Interviewer: What is the target, and where does the binder sit?

Designer: It is a TlpA family protein disulfide reductase from Rhodospirillales. The site is a strand and its following loop, flanked by helices. The structures and binding outcomes here are all predictions, with no measured affinities behind them.

Interviewer: The target sequence is: MTWLKPSLLLVLLALLGCDSSAPPLKMDEPARPFSAQSLDGHSVDVPGDTAGKVTVIRFWADWCPFCKKELTDIEKVWNKNKGKGLLVLAVNAGQGKEKVASFAASLGLTYPVLLDEESRTTRLYGVTGLPATFILDREGRLKAKILGAMDEASFRKAVEDLL

The starting minibinder, 76 residues long, is: DDDYSSRLKARAEKDGDTVKVKFRVIDYDGKEHDYTLRQFKESDSPVPFKVEGDAFRVRIVYKDGKLRARLKLYKR

Structure prediction before any mutation:
Amino acid sequence: MTWLKPSLLLVLLALLGCDSSAPPLKMDEPARPFSAQSLDGHSVDVPGDTAGKVTVIRFWADWCPFCKKELTDIEKVWNKNKGKGLLVLAVNAGQGKEKVASFAASLGLTYPVLLDEESRTTRLYGVTGLPATFILDREGRLKAKILGAMDEASFRKAVEDLL
Amino acid sequence: DDDYSSRLKARAEKDGDTVKVKFRVIDYDGKEHDYTLRQFKESDSPVPFKVEGDAFRVRIVYKDGKLRARLKLYKR
């Protein structure tokens, strides 16, 4: 056999690799590792920088109609709980740094805001709509995932139950 | 309140051009989990509300004035 067709499996994996979405994350499994740059130029690593903290990974965009209200609700919960081992990572889904920085400044956010200009982390987490929220325990395991806009009381309880 | 099983109640409230969906899950241990979610009410292709935790998974779709909800409870 001097020339072999690529195995059907290899061809199928290549085609699936062009998909914009990863398989769903499973409950109680480690969060998928990623690195992202924050607005202040600092690199943030998951799980490297999340160890020992209850971590909220929140995907948002400025065109998302509920994201503004929820980002400010998250700020309130963050300020109450950041000394108790809460970490918030607000990942912007696919927008440029200048727009992200302007929007975050307009809301007075103090938790980390992360860039994802090519939507690589967004796709890695299988995000199909916004807002999307993933909550990790202190060991970095997925304890909740929410697709949709959630009110402050629901968010606060989900976080505080893990602290 | 719409009762989708003995362990899931959900209802929709209109709020301008959006809908709030309130739901309560009672898990296998009898613990209550309350959520309020929102979407625009005039979507031809509404994104489902999804909430998953250690004790349950809920999928809710609001379309044409009606809620459809599915609950899966997890044993631990």

How do they meet?

Designer: Binder residues 36, 38, 50 and 52 form backbone hydrogen bonds with target Asp151, Ala149, Leu147 and Lys145, respectively. Each mutant is compared with the best design so far, the template.

Interviewer: Would swapping the template for V21I/D54M improve binding?

Designer: No, it is a large predicted setback. Binder Asp54 has a salt bridge to target Lys143, while binder Val21 makes no steady contact. The mutant cannot be placed reliably, and neither mutation can be blamed alone.

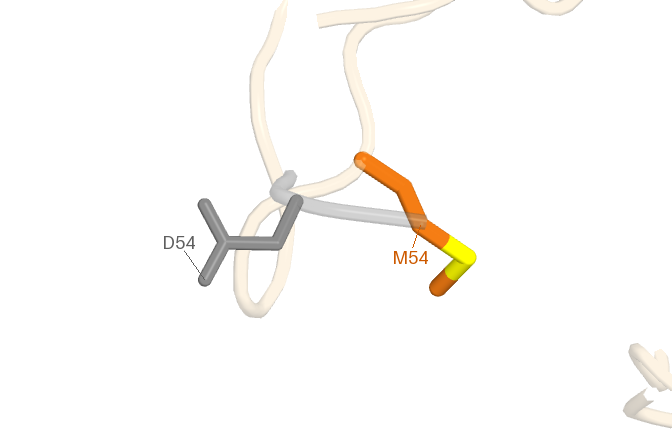
D54M with the old binder overlaid on the new pose; close-ups show old side chains gray, new ones orange and any target residues blue. Here and below, any dashes link polar atoms that lie close in one sampled model; only those that persist from model to model count as bonds in the text.

Interviewer: Does T36H do anything to binding?

Designer: Yes, it strengthens predicted binding and becomes the template. Histidine keeps threonine's contacts with target Asp151 and Ser154. Meanwhile, binder Arg38 leaves target Phe66 and pairs with target Asp73, so the benefit may be indirect.

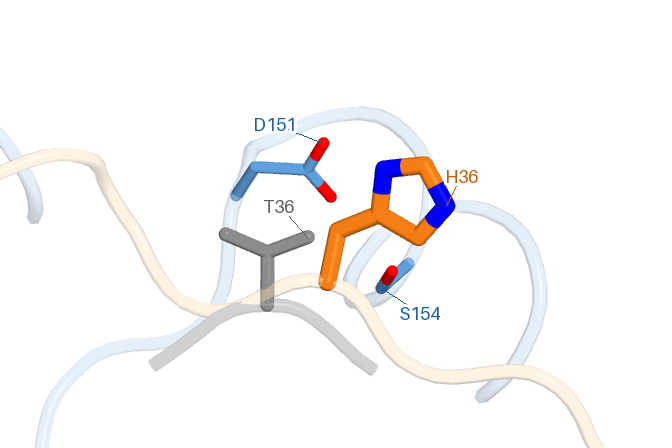
T36H beside target Asp151 and Ser154.

Interviewer: Does H36W strengthen binding?

Designer: No, predicted binding gets much weaker, with no dependable pose. Tryptophan may be too bulky where histidine lies against target Asp151.

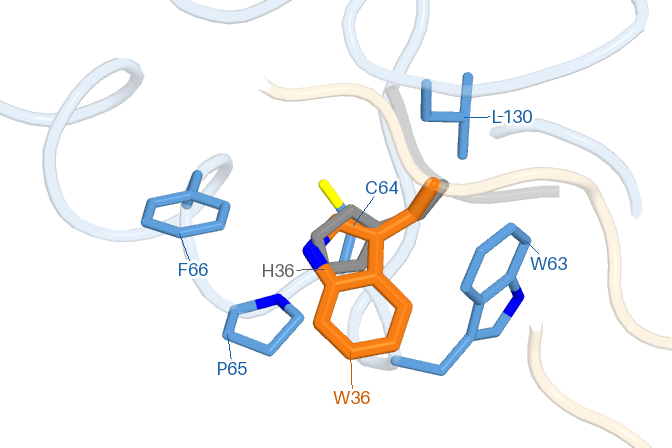
H36W overlaid, with target Trp63, Pro65 and Phe66.

Interviewer: Would Y35L be an improvement?

Designer: No, a major setback is predicted. Binder Tyr35 rests on target Met150, whereas leucine finds no steady contact and the binder shifts. An aromatic ring probably suits that methionine better.

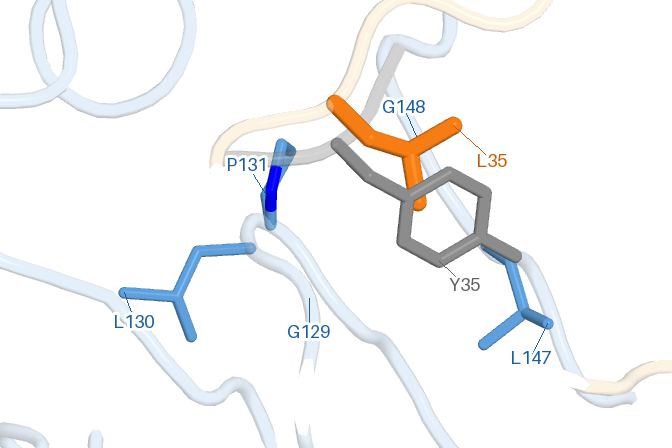
Y35L overlaid, with target Leu130, Pro131 and Leu147.

Interviewer: Does R38K affect binding at all?

Designer: Yes, computed binding improves, and the mutation stays. Lysine keeps the salt bridge to target Asp73 and the backbone bond to target Ala149, dropping arginine's contact with target Glu70. The contacts don't explain the gain.

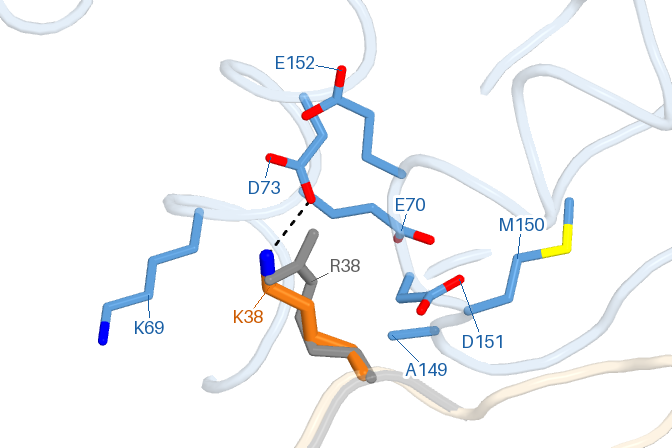
R38K with target Lys69, Glu70, Asp73 and Ala149.

Interviewer: Does F49R/V51A tighten binding?

Designer: No, it is expected to be far weaker, and no convincing pose emerges. Binder Phe49 covers target Ile146, Gly148, Ala149 and Met150, and binder Val51 also touches that isoleucine. Adding charge while trimming a side chain plausibly spoils this nonpolar patch.

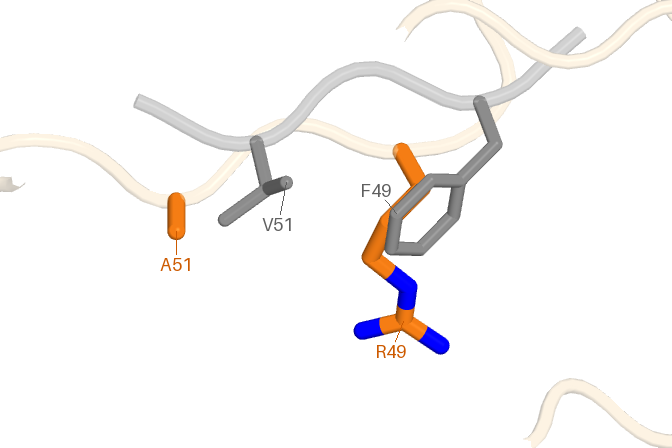
F49R/V51A, with the old binder overlaid on the new pose.

Interviewer: Would switching to D44E help?

Designer: No, it is a lateral change in the predictions. Glutamate retains the contact with target Phe66 and adds a salt bridge to target Lys69, without evident benefit. The template keeps Asp44.

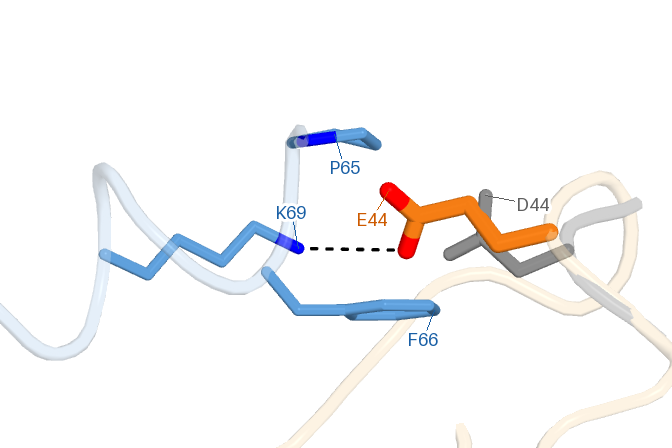
D44E with target Pro65, Phe66 and Lys69.

Interviewer: Does F40R/F49V change anything?

Designer: Yes, it greatly weakens modelled binding. Binder residue 40 moves from target Phe66 to Pro65, and valine only grazes target Leu147. Binder Lys38 also loses its salt bridge. Losing either ring could be responsible.

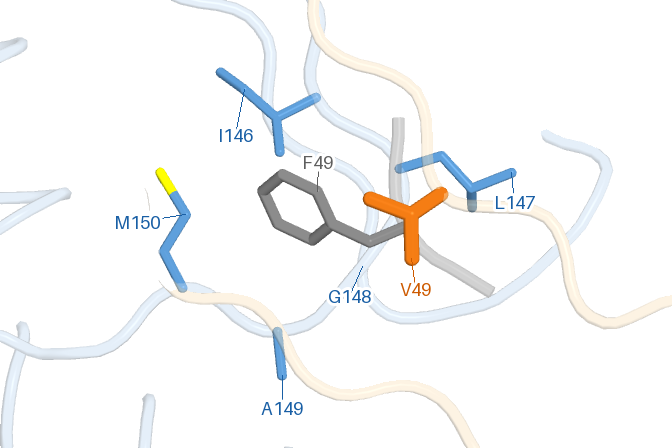
F49V with target Ile146 through Met150.

Interviewer: Does P48E strengthen binding?

Designer: No, predicted binding falls sharply, leaving the pose uncertain. Binder Pro48 only brushes target Leu147 and Gly148, so its value may lie in shaping the binder's strand.

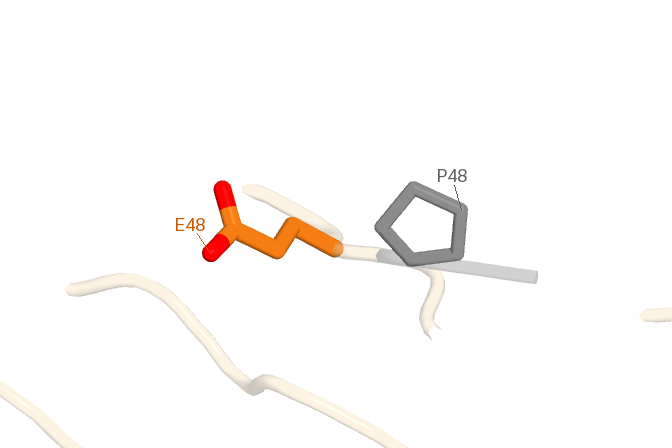
P48E, with the old binder overlaid on the new pose.

Interviewer: Would D44G make a better template?

Designer: No, it is a large computed setback. Binder residues 44 and 47 both lose target Phe66, and binder Lys38 loses its salt bridge. Glycine may leave the loop too flexible.

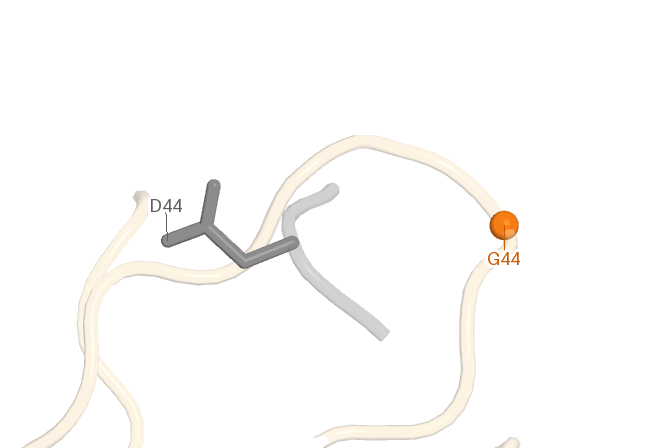
D44G, with the old binder overlaid on the new pose.

Interviewer: Does F49L make any difference?

Designer: Yes, it weakens predicted binding. Of the patch under phenylalanine, leucine keeps only target Gly148. Being hydrophobic seems insufficient without the ring's breadth.

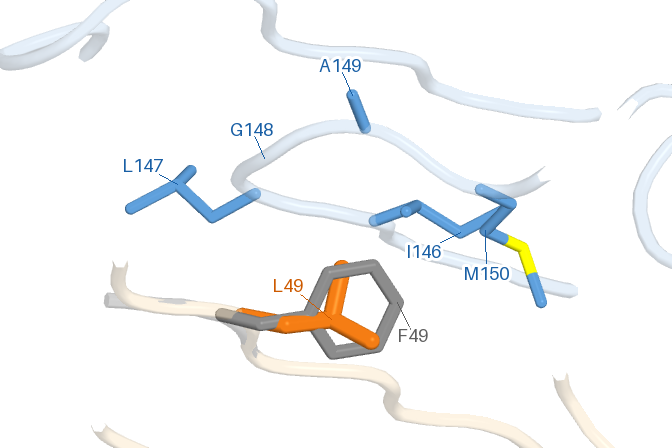
F49L with target Ile146 through Met150.

Interviewer: Does F40W/D44I improve binding?

Designer: No, modelled binding is much weaker. Tryptophan reaches target Pro65 as well as Phe66, but isoleucine loses aspartate's contact with the latter. Binder Tyr35 leaves target Met150, and binder Lys38 loses its salt bridge. The two mutations' effects can't be separated.

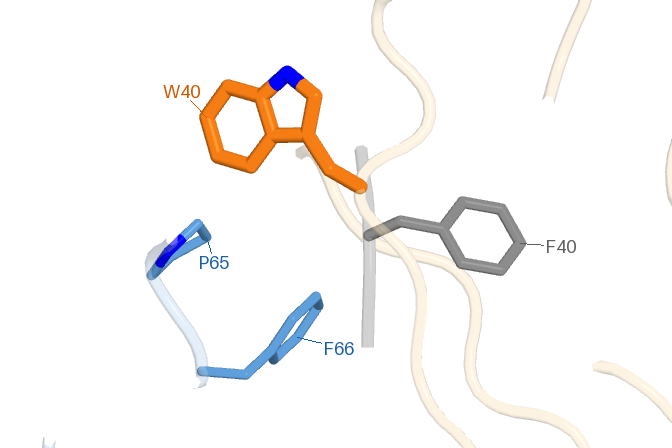
F40W overlaid, with target Pro65 and Phe66.

Interviewer: Would adopting E52M help?

Designer: No, the prediction is a severe setback, without a trustworthy pose. Binder Glu52 lies against target Met27 and forms a salt bridge with target Lys145, a pairing that neutral methionine cannot supply.

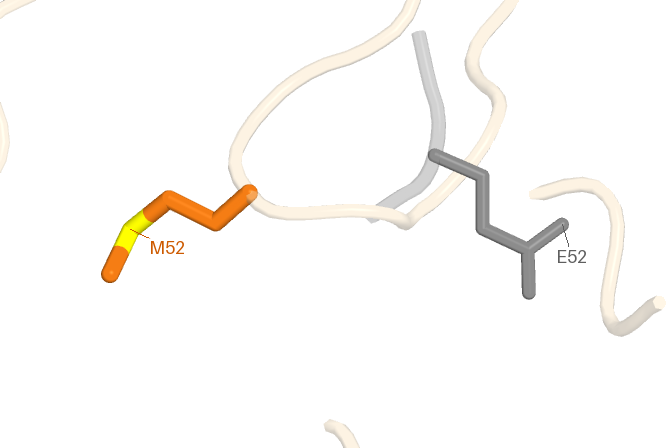
E52M, with the old binder overlaid on the new pose.

Interviewer: Does the reversal H36T do anything?

Designer: Yes, it weakens predicted binding greatly. Contacts with target Asp151 and Ser154 persist, though binder Val47 loses target Phe66. Histidine is again preferred, for reasons the local contacts don't reveal.

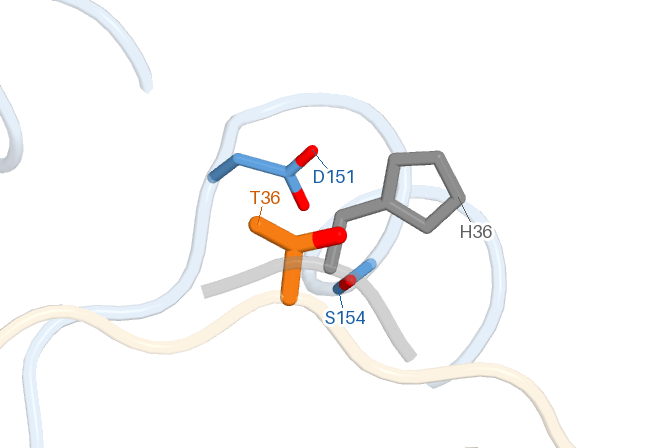
H36T beside target Asp151 and Ser154.

Interviewer: Does K50E/D54P strengthen binding?

Designer: Yes, predicted binding is stronger, and both mutations enter the template. Binder Glu50 keeps the backbone bond to target Leu147. Binder Pro54 nestles against target Asp28 and Lys143, while the salt bridges from binder positions 52 and 54 disappear. Proline may steady the loop and relieve repulsion from target Asp28, but neither mutation earns the credit alone.

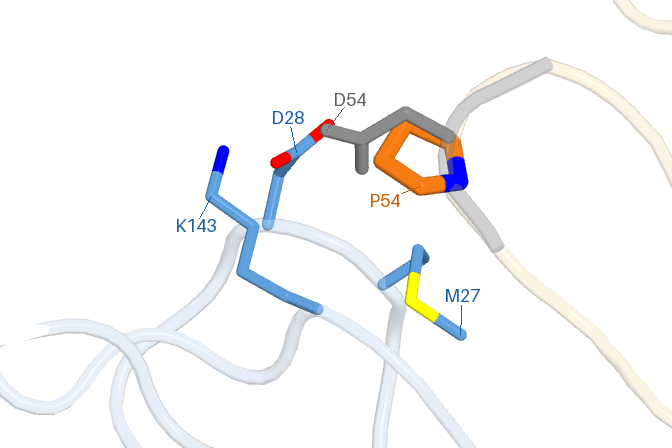
D54P with target Met27, Asp28 and Lys143.

Interviewer: Would F49Q improve on that template?

Designer: No, a large setback is expected. Glutamine retains only target Gly148 from phenylalanine's patch, and binder Asp44 and Val47 lose target Phe66. A polar amide seems a poor match for this surface.

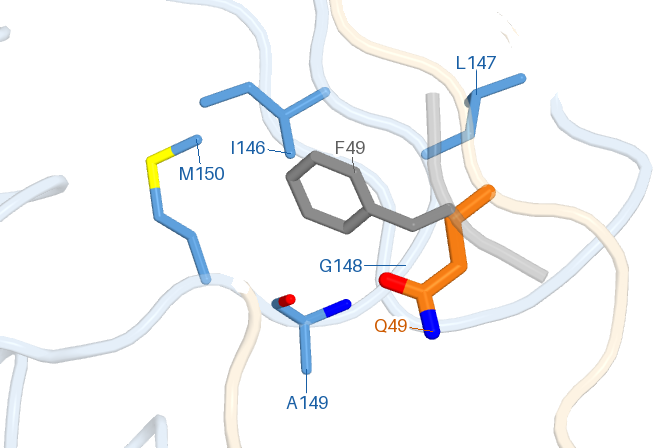
F49Q with target Ile146 through Met150.

Interviewer: Does D44N/E52G alter binding?

Designer: Yes, computed binding drops steeply, and the binder has no reliable placement. The template's Asp44 touches target Phe66, and its Glu52 bonds to the backbone of target Lys145. Glycine might loosen that strand pairing, though asparagine could contribute too.

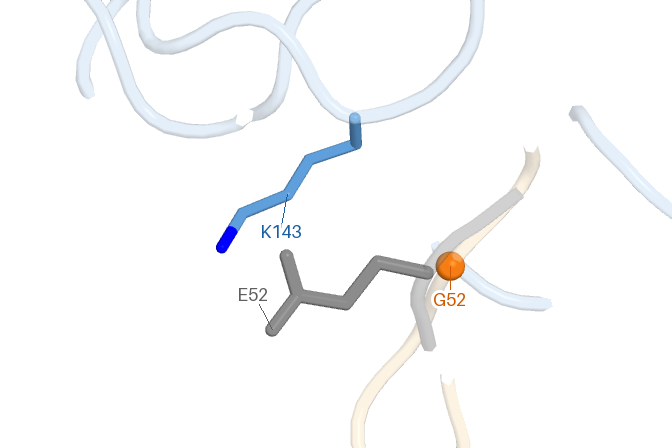
E52G overlaid, with target Lys143.

Interviewer: Does E52M strengthen binding on this newer template?

Designer: No, predicted binding is again far weaker. Methionine keeps the backbone bond but leans on target Lys145 instead of Met27, and binder Tyr35 loses target Met150. This template already lacks the salt bridge at 52, so that bridge alone can't explain glutamate's advantage.

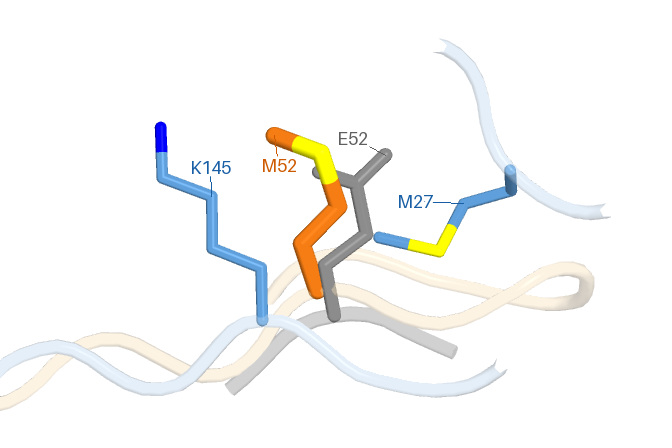
E52M with target Met27 and Lys145.

Interviewer: Which design comes out best?

Designer: The one carrying T36H/R38K/K50E/D54P, predicted to bind far better than the start, with a confidently modelled interface. Its sequence is: DDDYSSRLKARAEKDGDTVKVKFRVIDYDGKEHDYHLKQFKESDSPVPFEVEGPAFRVRIVYKDGKLRARLKLYKR

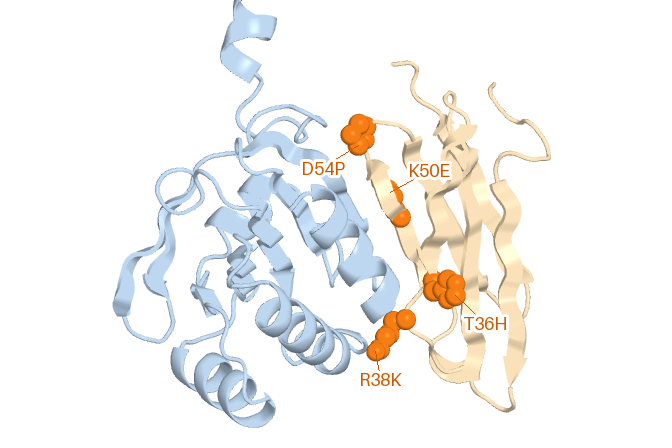
The final complex, with the target pale blue, the binder pale orange and side chains that differ from the start as orange spheres.

Interviewer: What does this target want from a binder?

Designer: The predictions favor backbone pairing along target Lys145 to Asp151, supported by aromatic rings: binder Phe49 across target Ile146 and Gly148 to Met150, and binder Tyr35 on that same methionine. Binder Phe40, Asp44 and Val47 gather around target Phe66, with glutamate serving about equally at 44.

On the binder, they also favor histidine at 36, lysine at 38 facing target Asp73, proline at 48, glutamate at 52, and Glu50 with Pro54 as a pair. They argue against smaller or polar residues at 49, leucine at 35, tryptophan at 36, glycine at 44 and methionine at 52. An extra salt bridge is no guarantee of better predicted binding.